# Editing a nanobody against toxin RelG

The nanobody covers a mostly helical surface of toxin RelG from Bacillota, together with a neighbouring strand. Nonpolar side chains lie there among lysines and other polar groups.

Target sequence: MRYNVVFSKTALKQLKKMDNYTKLMLVNWIEKNLGNCEDPRIYGKALKGNLKNQWRYRVGDYRILCNIEDDKLIILVINVGHRREIYK

Starting nanobody: EVQLVESGGGLVQPGGSLRLSCAASGVTSDDTLMGWFRQAPGKGREFVATHYRSDTDERTNYADSVKGRFTISRDNAGNSVYLQMNSLRAEDTAVYYCLFLPIVDGDGYRVTLYWGQGTQVTVSS

This is the structural model for those sequences.
């Protein structure tokens, strides 16, 4: 079973505001590690406590927050951003 | 099916010029990033230049090593990107890979990075 990554409208707006190099670096990481993956949880951690479907990934100073929809095999990117700004 | 067609590479003497071209087809988006990375023998891929365009924004970025010598540009209406390379140096010798990052609206937003097959640029006396 392989997952696909899609972006929420919010995450897309955040991505668009980044400089070109940063957005490429983050998208490349997402495609390499999450794109068509079998285990979306291997490189990240639960966002809070025992929330098995809300997942966080770290790429340098940036964070990627996702909702994992196992029934649809979708990793929905909810937010992307610098660690200092993404939890606001 | 998305396809990238690169052209314009070749052999040139130091101080010379080349113009790279890359045409993307197979997807339509108002929101695209295009550009080039390069890879010299035995090294990883290195950022060269990018051009981002949407209905509200347009941005270019260059690696410090190419600023003032290379110019990236895009077609007004198409998904073609160009890299004018002037004052070429031996260290610019590499395979140049076109990249294309369209943002596609569907069931969620798909943001997929496509790479070209590469075109060789060799700068040698």
């Amino acid at each position: 079973m392989r997952y696909n990554v899609v972006f929420s409208k919010t995450a897309l707006k955040q991505l668009k505001k980044m400089d070109n190099y940063t957005k490429l670096m983050l998208v490349n990481w997402i495609e390499k590690n999450l794109g068509n993956c079998e285990d979306p949880r291997i490189y990240g951690k639960a966002l809070k406590g025992n929330l098995k479907n809300q997942w966080r990934y770290r790429v340098g100073d940036y964070r990627i927050l996702c909702n994992i929809e196992d029934d649809k095999l979708i990793i929905l990117v909810i937010n992307v951003g610098h660690r200092r700004e993404i939890y606001k | 099916e998305v396809q990238l067609v690169e052209s314009g590479g070749g052999l040139v003497q130091p101080g010379g010029s080349l113009r790279l071209s890359c045409a993307a087809s197979g997807v339509t988006s108002d929101d695209t990033l295009m550009g080039w990375f390069r890879q010299a023998p035995g090294k990883g891929r290195e950022f060269v230049a990018t051009h981002y365009r949407s209905d509200t924004d347009e941005r270019t970025n260059y690696a410090d090593s190419v600023k003032g010598r290379f110019t990236i540009s895009r077609d007004n209406a198409g998904n073609s990107v160009y890299l004018q390379m002037n004052s070429l140096r031996a260290e610019d010798t590499a395979v140049y890979y076109c990249l294309f990052l369209p943002i596609v609206d569907g069931d969620g937003y798909r943001v997929t990075l496509y790479w070209g097959q590469g075109t060789q640029v060799t700068v040698s006396s």

All structures and binding effects described here are predicted by computation, not measured in a laboratory. Residues are numbered sequentially along each chain, without an antibody numbering scheme, and belong to the binder unless assigned to the target. Each candidate is made from and compared with the reference, the best design so far.

## Candidate 1

Q: R110 in CDR3 rests against target V6. What does R110W do?

A: It gives a poorer predicted binder, with no reliable placement on the target. A rigid indole may suit this strand less well than flexible, charged arginine.

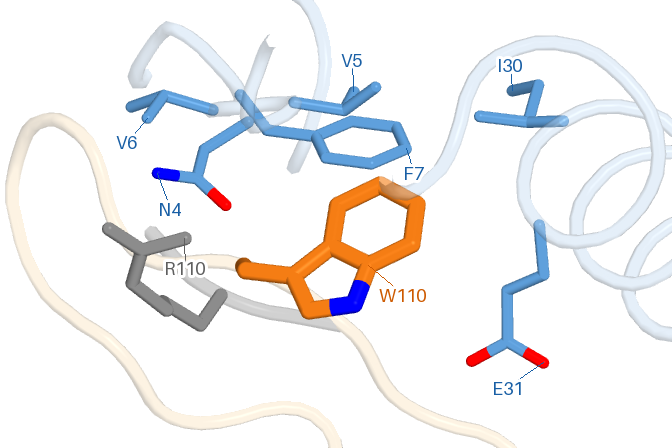
R110W near target V6, with the old side chain gray, the new one orange and target residues blue. Each close-up shows one of several predicted models, with close polar atoms joined by dashes; the description keeps to bonds found in a majority of the models.

## Candidate 2

Q: V104 in CDR3 has no steady target contact. How does V104G fare?

A: It is predicted to be helpful and enters the reference. G104 only grazes target L12 and K16. Neighbouring I103 trades target L12 for L15 and K23, while R110 leaves target V6. Glycine's flexibility may let the loop settle differently.

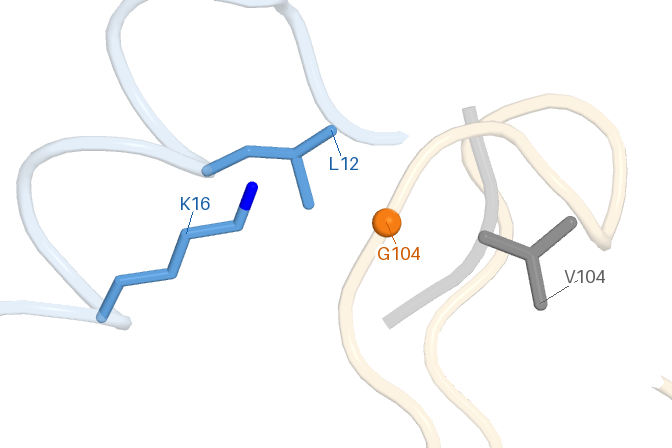
V104G near target L12 and K16, with the old binder overlaid on the new pose.

## Candidate 3

Q: Y109 in CDR3 contacts target F7, K9 and L12, pairing backbones with F7 through a hydrogen bond. What follows from Y109Q?

A: This is a far poorer predicted binder, and its pose is uncertain. Glutamine offers the same backbone groups, so the missing aromatic packing probably matters.

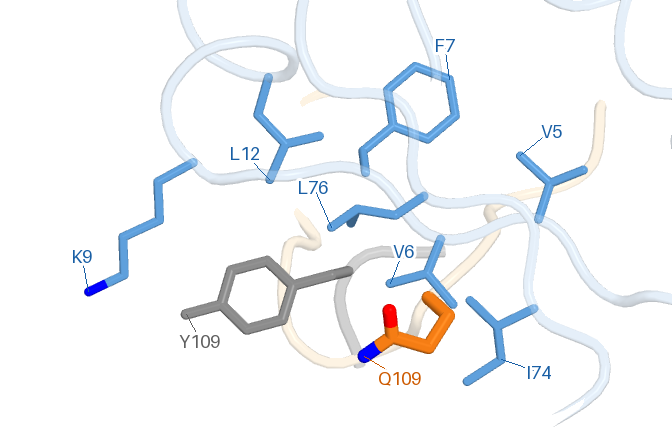
Y109Q overlaid on the earlier pose, near target F7, K9 and L12.

## Candidate 4

Q: V111 in CDR3 nestles against target F7, L15 and V27. What is the effect of V111N?

A: The edit is predicted to be very harmful, and no dependable complex emerges. Asparagine is similar in size, but its amide would probably lack hydrogen-bond partners in this hydrophobic patch.

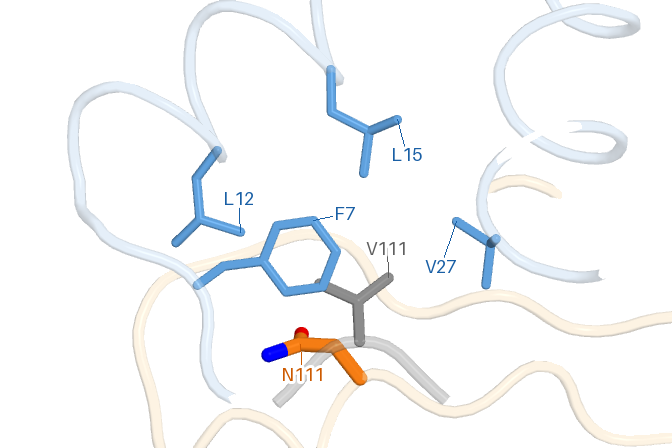
V111N overlaid on the earlier pose, near target F7, L15 and V27.

## Candidate 5

Q: In CDR2, Y52 touches target K23, and R59 hydrogen-bonds to target K16, M18 and N20. L113 in CDR3 contacts target L24 and, through its backbone, target E31. How do Y52D, R59T and L113M fare together?

A: They make a much poorer predicted binder without a settled pose. Lost packing or hydrogen bonds could be responsible, but no edit can be singled out.

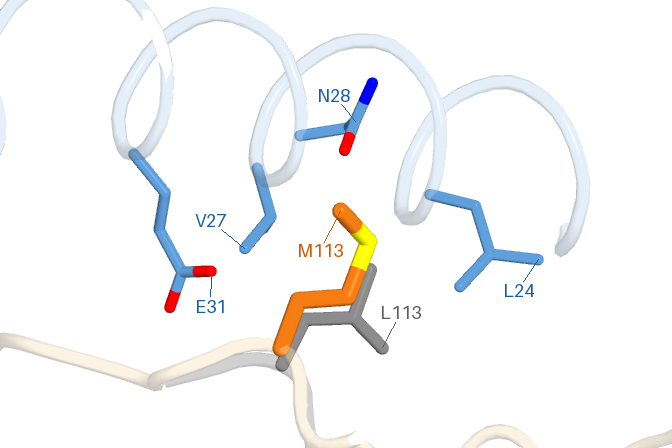
L113M overlaid on the earlier pose, near target L24 and E31.

## Candidate 6

Q: D31 in CDR1 lies against target K16 and forms a salt bridge with it. What does D31P do?

A: It is predicted to be strongly harmful, leaving the complex unresolved. Proline removes the negative charge and may also distort CDR1.

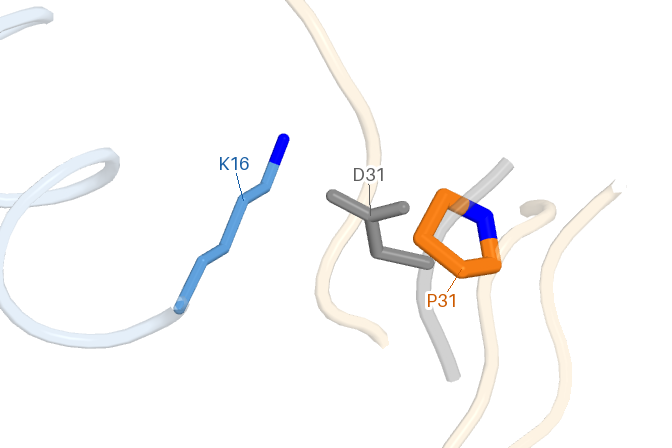
D31P beside target K16.

## Candidate 7

Q: R59 in CDR2 hydrogen-bonds to the target backbone at K16 and M18, and uses its own backbone to bond to target N20. How does R59K compare?

A: It is predicted to be harmless but no improvement, so the reference stays. Lysine keeps only the bond to target N20 and, like arginine, sits near the like-charged target K23. The lost bonds appear dispensable.

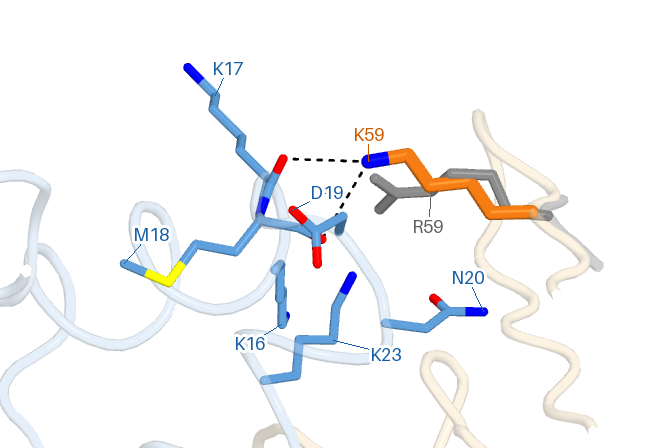
R59K near target K16, M18, N20 and K23.

## Candidate 8

Q: T50 in CDR2 sits against target N20 and hydrogen-bonds to it. What happens with T50Y?

A: The result is a far poorer predicted binder that cannot be placed reliably. Tyrosine is probably too large for this close polar contact.

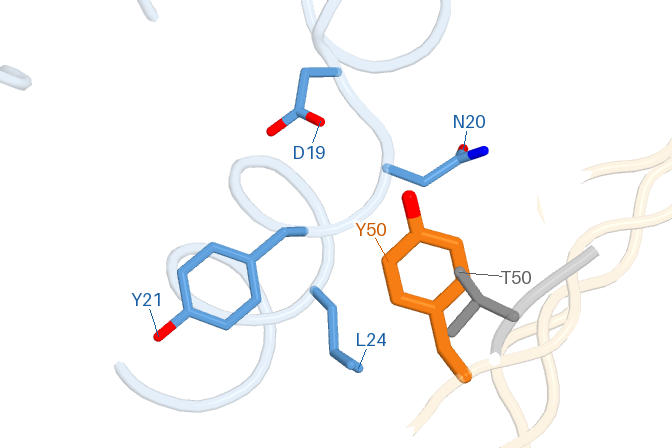
T50Y near target N20 and Y21.

## Candidate 9

Q: D31 pairs with target K16, L33 in CDR1 covers target N20, K23 and L24, and T50 bonds to target N20. What do D31S, L33A and T50P do?

A: Together they are predicted to be very harmful, with no clear pose. A charge, nonpolar bulk and threonine's hydroxyl disappear at once, and any of these losses could contribute.

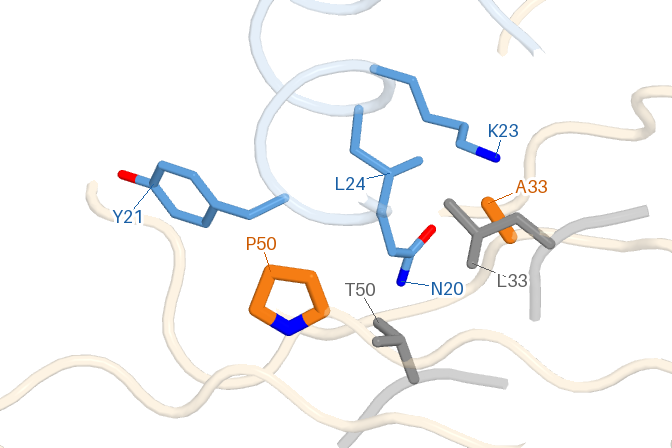
L33A and T50P near target N20, K23 and L24.

## Candidate 10

Q: D31 pairs with target K16, while in CDR3, L99 meets target L24 and T112 brushes target E31. How do D31I, L99Q and T112I fare?

A: This candidate is a much poorer predicted binder of uncertain orientation. Losing the salt bridge or putting an amide against a leucine may explain it, though neither is isolated.

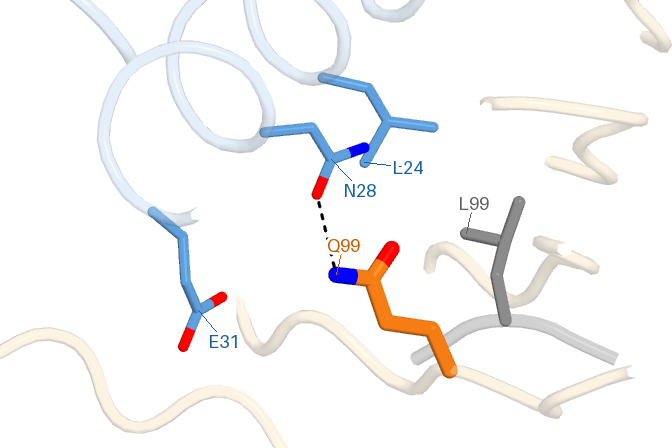
L99Q near target L24, N28 and E31.

## Candidate 11

Q: L33 lies across target N20, K23 and L24. What is the effect of L33R?

A: It is predicted to be highly harmful, and no trustworthy pose results. Arginine may crowd the site and repel target K23.

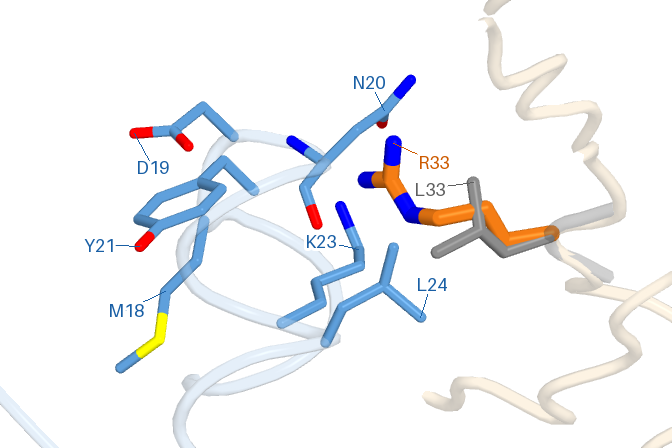
L33R overlaid on the earlier pose, near target N20, K23 and L24.

## Candidate 12

Q: R59 bonds to target K16, M18 and N20, G104 grazes target L12 and K16, and T112 brushes target E31. What follows from R59T, G104Y and T112Y?

A: The set is predicted to be harmless, without a gain, and is not kept. T59 hydrogen-bonds to target N20, and both tyrosines make only glancing contact. D107 and G108 gain bonds to the target backbone at K9 and F7, respectively, while T50 loses its packing against target N20. Gains and losses may cancel.

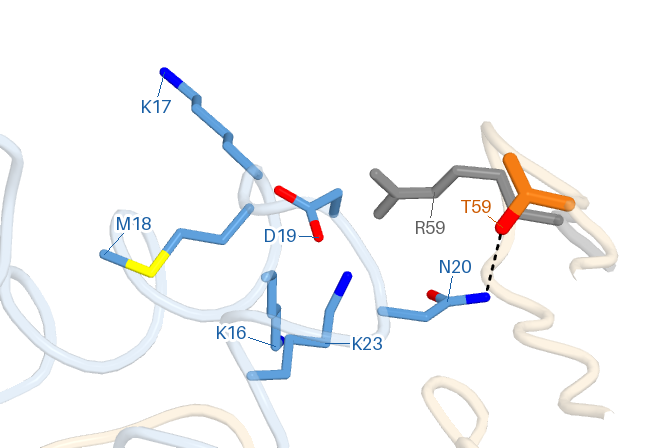
R59T near target K16, M18 and N20.

## Candidate 13

Q: V111 fits against target F7, L15 and V27, G104 skims target L12 and K16, and T112 skims target E31. What do G104E, V111I and T112G do?

A: They yield a far poorer predicted binder. I111 touches target F7 and L12 but misses L15 and V27, and neither E104 nor G112 holds a contact. I103 also loses target L15, although L113 gains target V27 and N28. Disturbed hydrophobic packing is a plausible cause, but the edits cannot be separated.

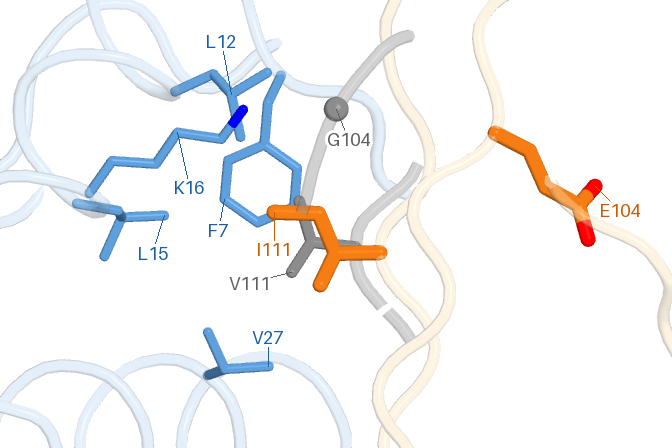
V111I and G104E near target F7, L12, L15, K16 and V27.

## Candidate 14

Q: D30 in CDR1 and D55 and E58 in CDR2 have no lasting target contacts. How do D30S, D55R and E58G fare?

A: They make a better predicted binder, which becomes the reference. S30 just reaches target K16, while R55 and G58 make no steady contact. The binder becomes more positive, but the contacts do not explain the gain.

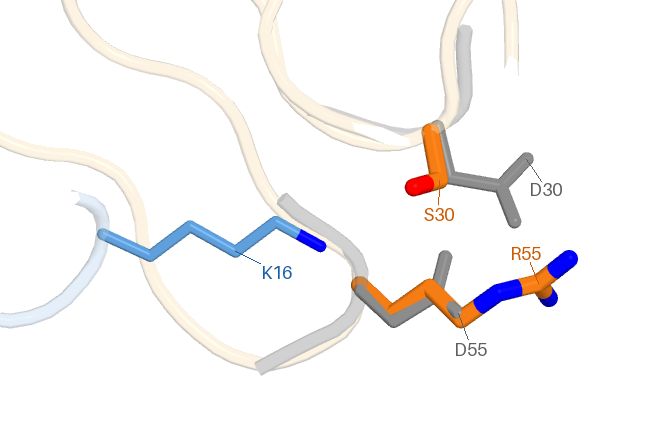
D30S and D55R, shown with target K16.

## Candidate 15

Q: L101 in CDR3 leans on target V27. What happens with L101A?

A: The edit is predicted to be very harmful, leaving no convincing pose. Alanine is probably too short to maintain this nonpolar contact.

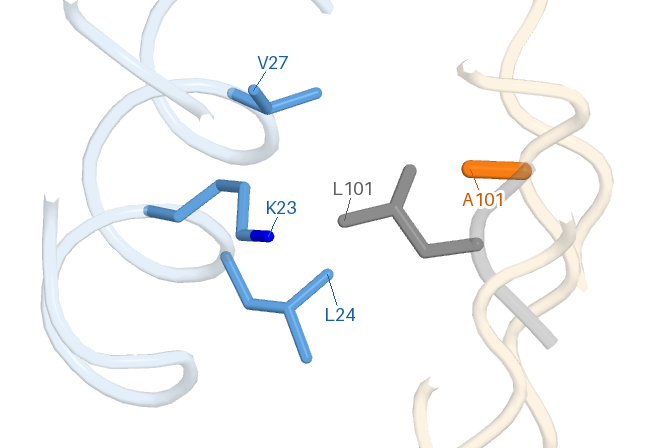
L101A near target K23, L24 and V27.

## Candidate 16

Q: L33 covers target N20, K23 and L24, Y52 meets target K23, and T112 grazes target E31. What follows from L33I, Y52I and T112N?

A: This is a much poorer predicted binder, with an undetermined interface. Isoleucine branches nearer the backbone and may fit the target helix less well, though the individual effects are unknown.

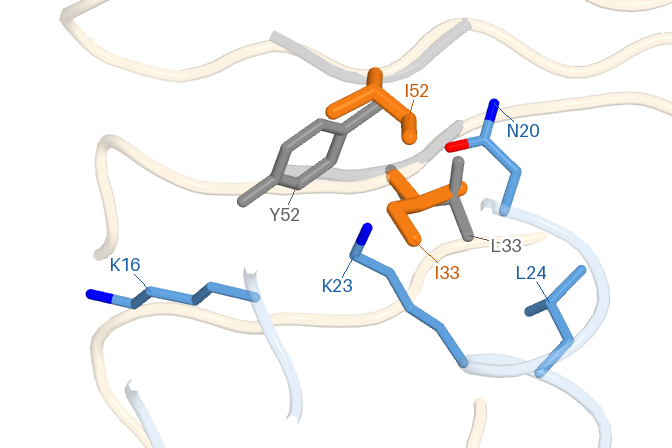
L33I and Y52I overlaid on the earlier pose, near target N20, K23 and L24.

## Candidate 17

Q: V111 occupies the patch formed by target F7, L15 and V27. What does V111P do?

A: It is predicted to be helpful and joins the reference. P111 keeps those contacts and adds target L12. Target K16 gains a hydrogen bond with the G104 backbone and a salt bridge with D105, while D107 bonds to the backbone of target K9. Proline's compact ring may both fit the patch and hold CDR3 in a favorable shape.

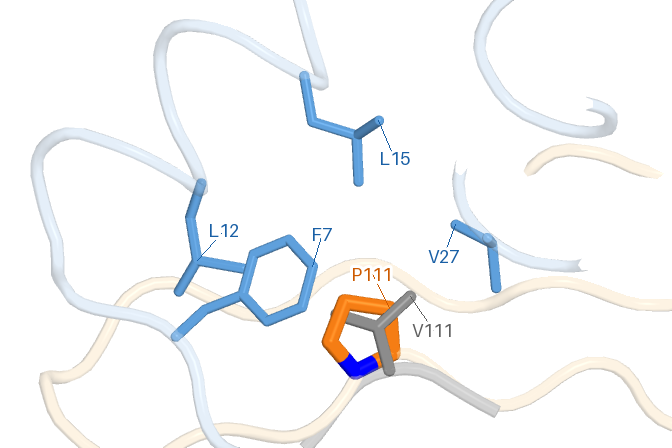
V111P among target F7, L12, L15 and V27.

## Candidate 18

Q: The G104 backbone bonds to target K16, R110 now bonds to target N4 and touches target V5 and G35, and T112 brushes target E31. How do G104K, R110Y and T112G fare?

A: The combination is predicted to be strongly harmful, and its placement is unreliable. Repulsion from target K16, lost arginine contacts or a looser loop could each contribute.

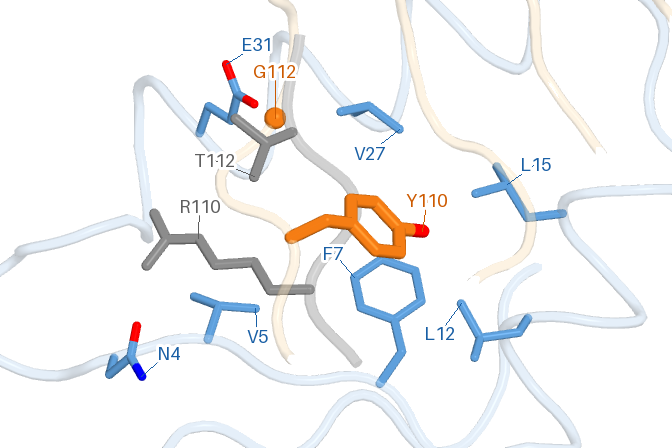
R110Y and T112G overlaid on the earlier pose, near target N4, V5 and E31.

## Candidate 19

Q: D31 rests on target K16, I103 on target L15, K16 and K23, and R110 engages target N4, V5 and G35. What do D31P, I103V and R110S do?

A: They give a far poorer predicted binder with no well-defined pose. D31P alone is predicted to be very harmful in candidate 6 and may suffice here, although the other edits also shorten contacting side chains.

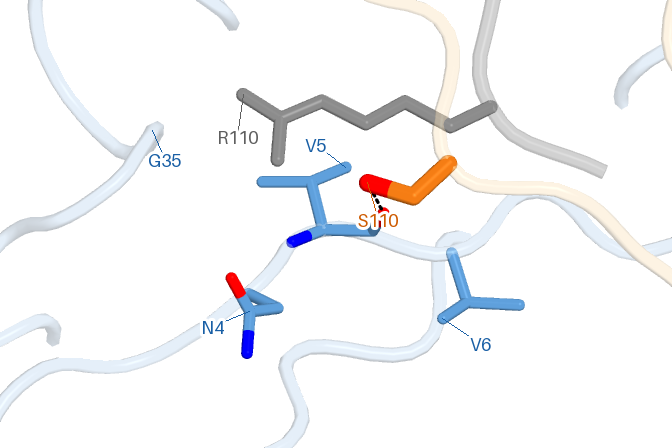
R110S near target N4, V5, V6 and G35.

## The best design and what RelG wants

Candidate 17 is the best overall, a far better predicted binder than the start, with a confidently modelled interface. It carries D30S, D55R, E58G, V104G and V111P.

Final nanobody: EVQLVESGGGLVQPGGSLRLSCAASGVTSSDTLMGWFRQAPGKGREFVATHYRSRTDGRTNYADSVKGRFTISRDNAGNSVYLQMNSLRAEDTAVYYCLFLPIGDGDGYRPTLYWGQGTQVTVSS

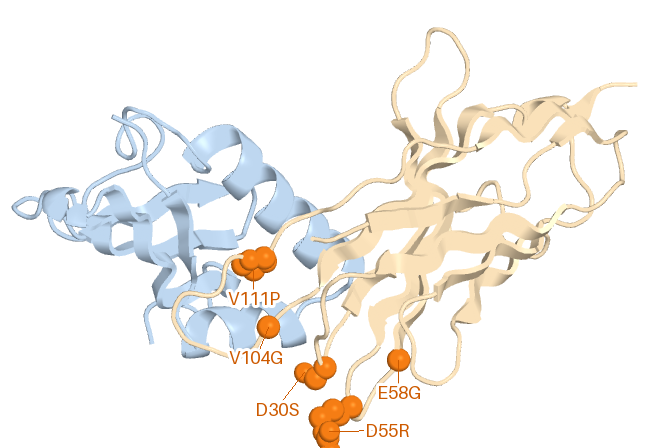
The final complex, with the target pale blue, the binder pale orange and side chains that differ from the start as orange spheres.

The predictions favor a CDR3 that fits closely over target F7, L12, L15, L24 and V27. That means aromatic Y109, a full-sized leucine at 101 and a compact nonpolar residue at 111, preferably proline, with L99, I103 and L113 completing the modelled packing. Backbone bonds from G108 and Y109 to target F7 secure the loop along the strand. Glycine is preferred to valine at 104, and arginine to tryptophan at 110.

Around target N20, K23 and L24, the predictions favor leucine at binder position 33 and small, hydrogen-bonding threonine at 50, with Y52 alongside. Acidic D31 and D105 complement target K16, while binder position 59 accepts lysine and, in combination, threonine. The changes to avoid, as predicted, are polar or truncated side chains on the hydrophobic patch, positive charge at 33, bulk at 50 and proline at 31.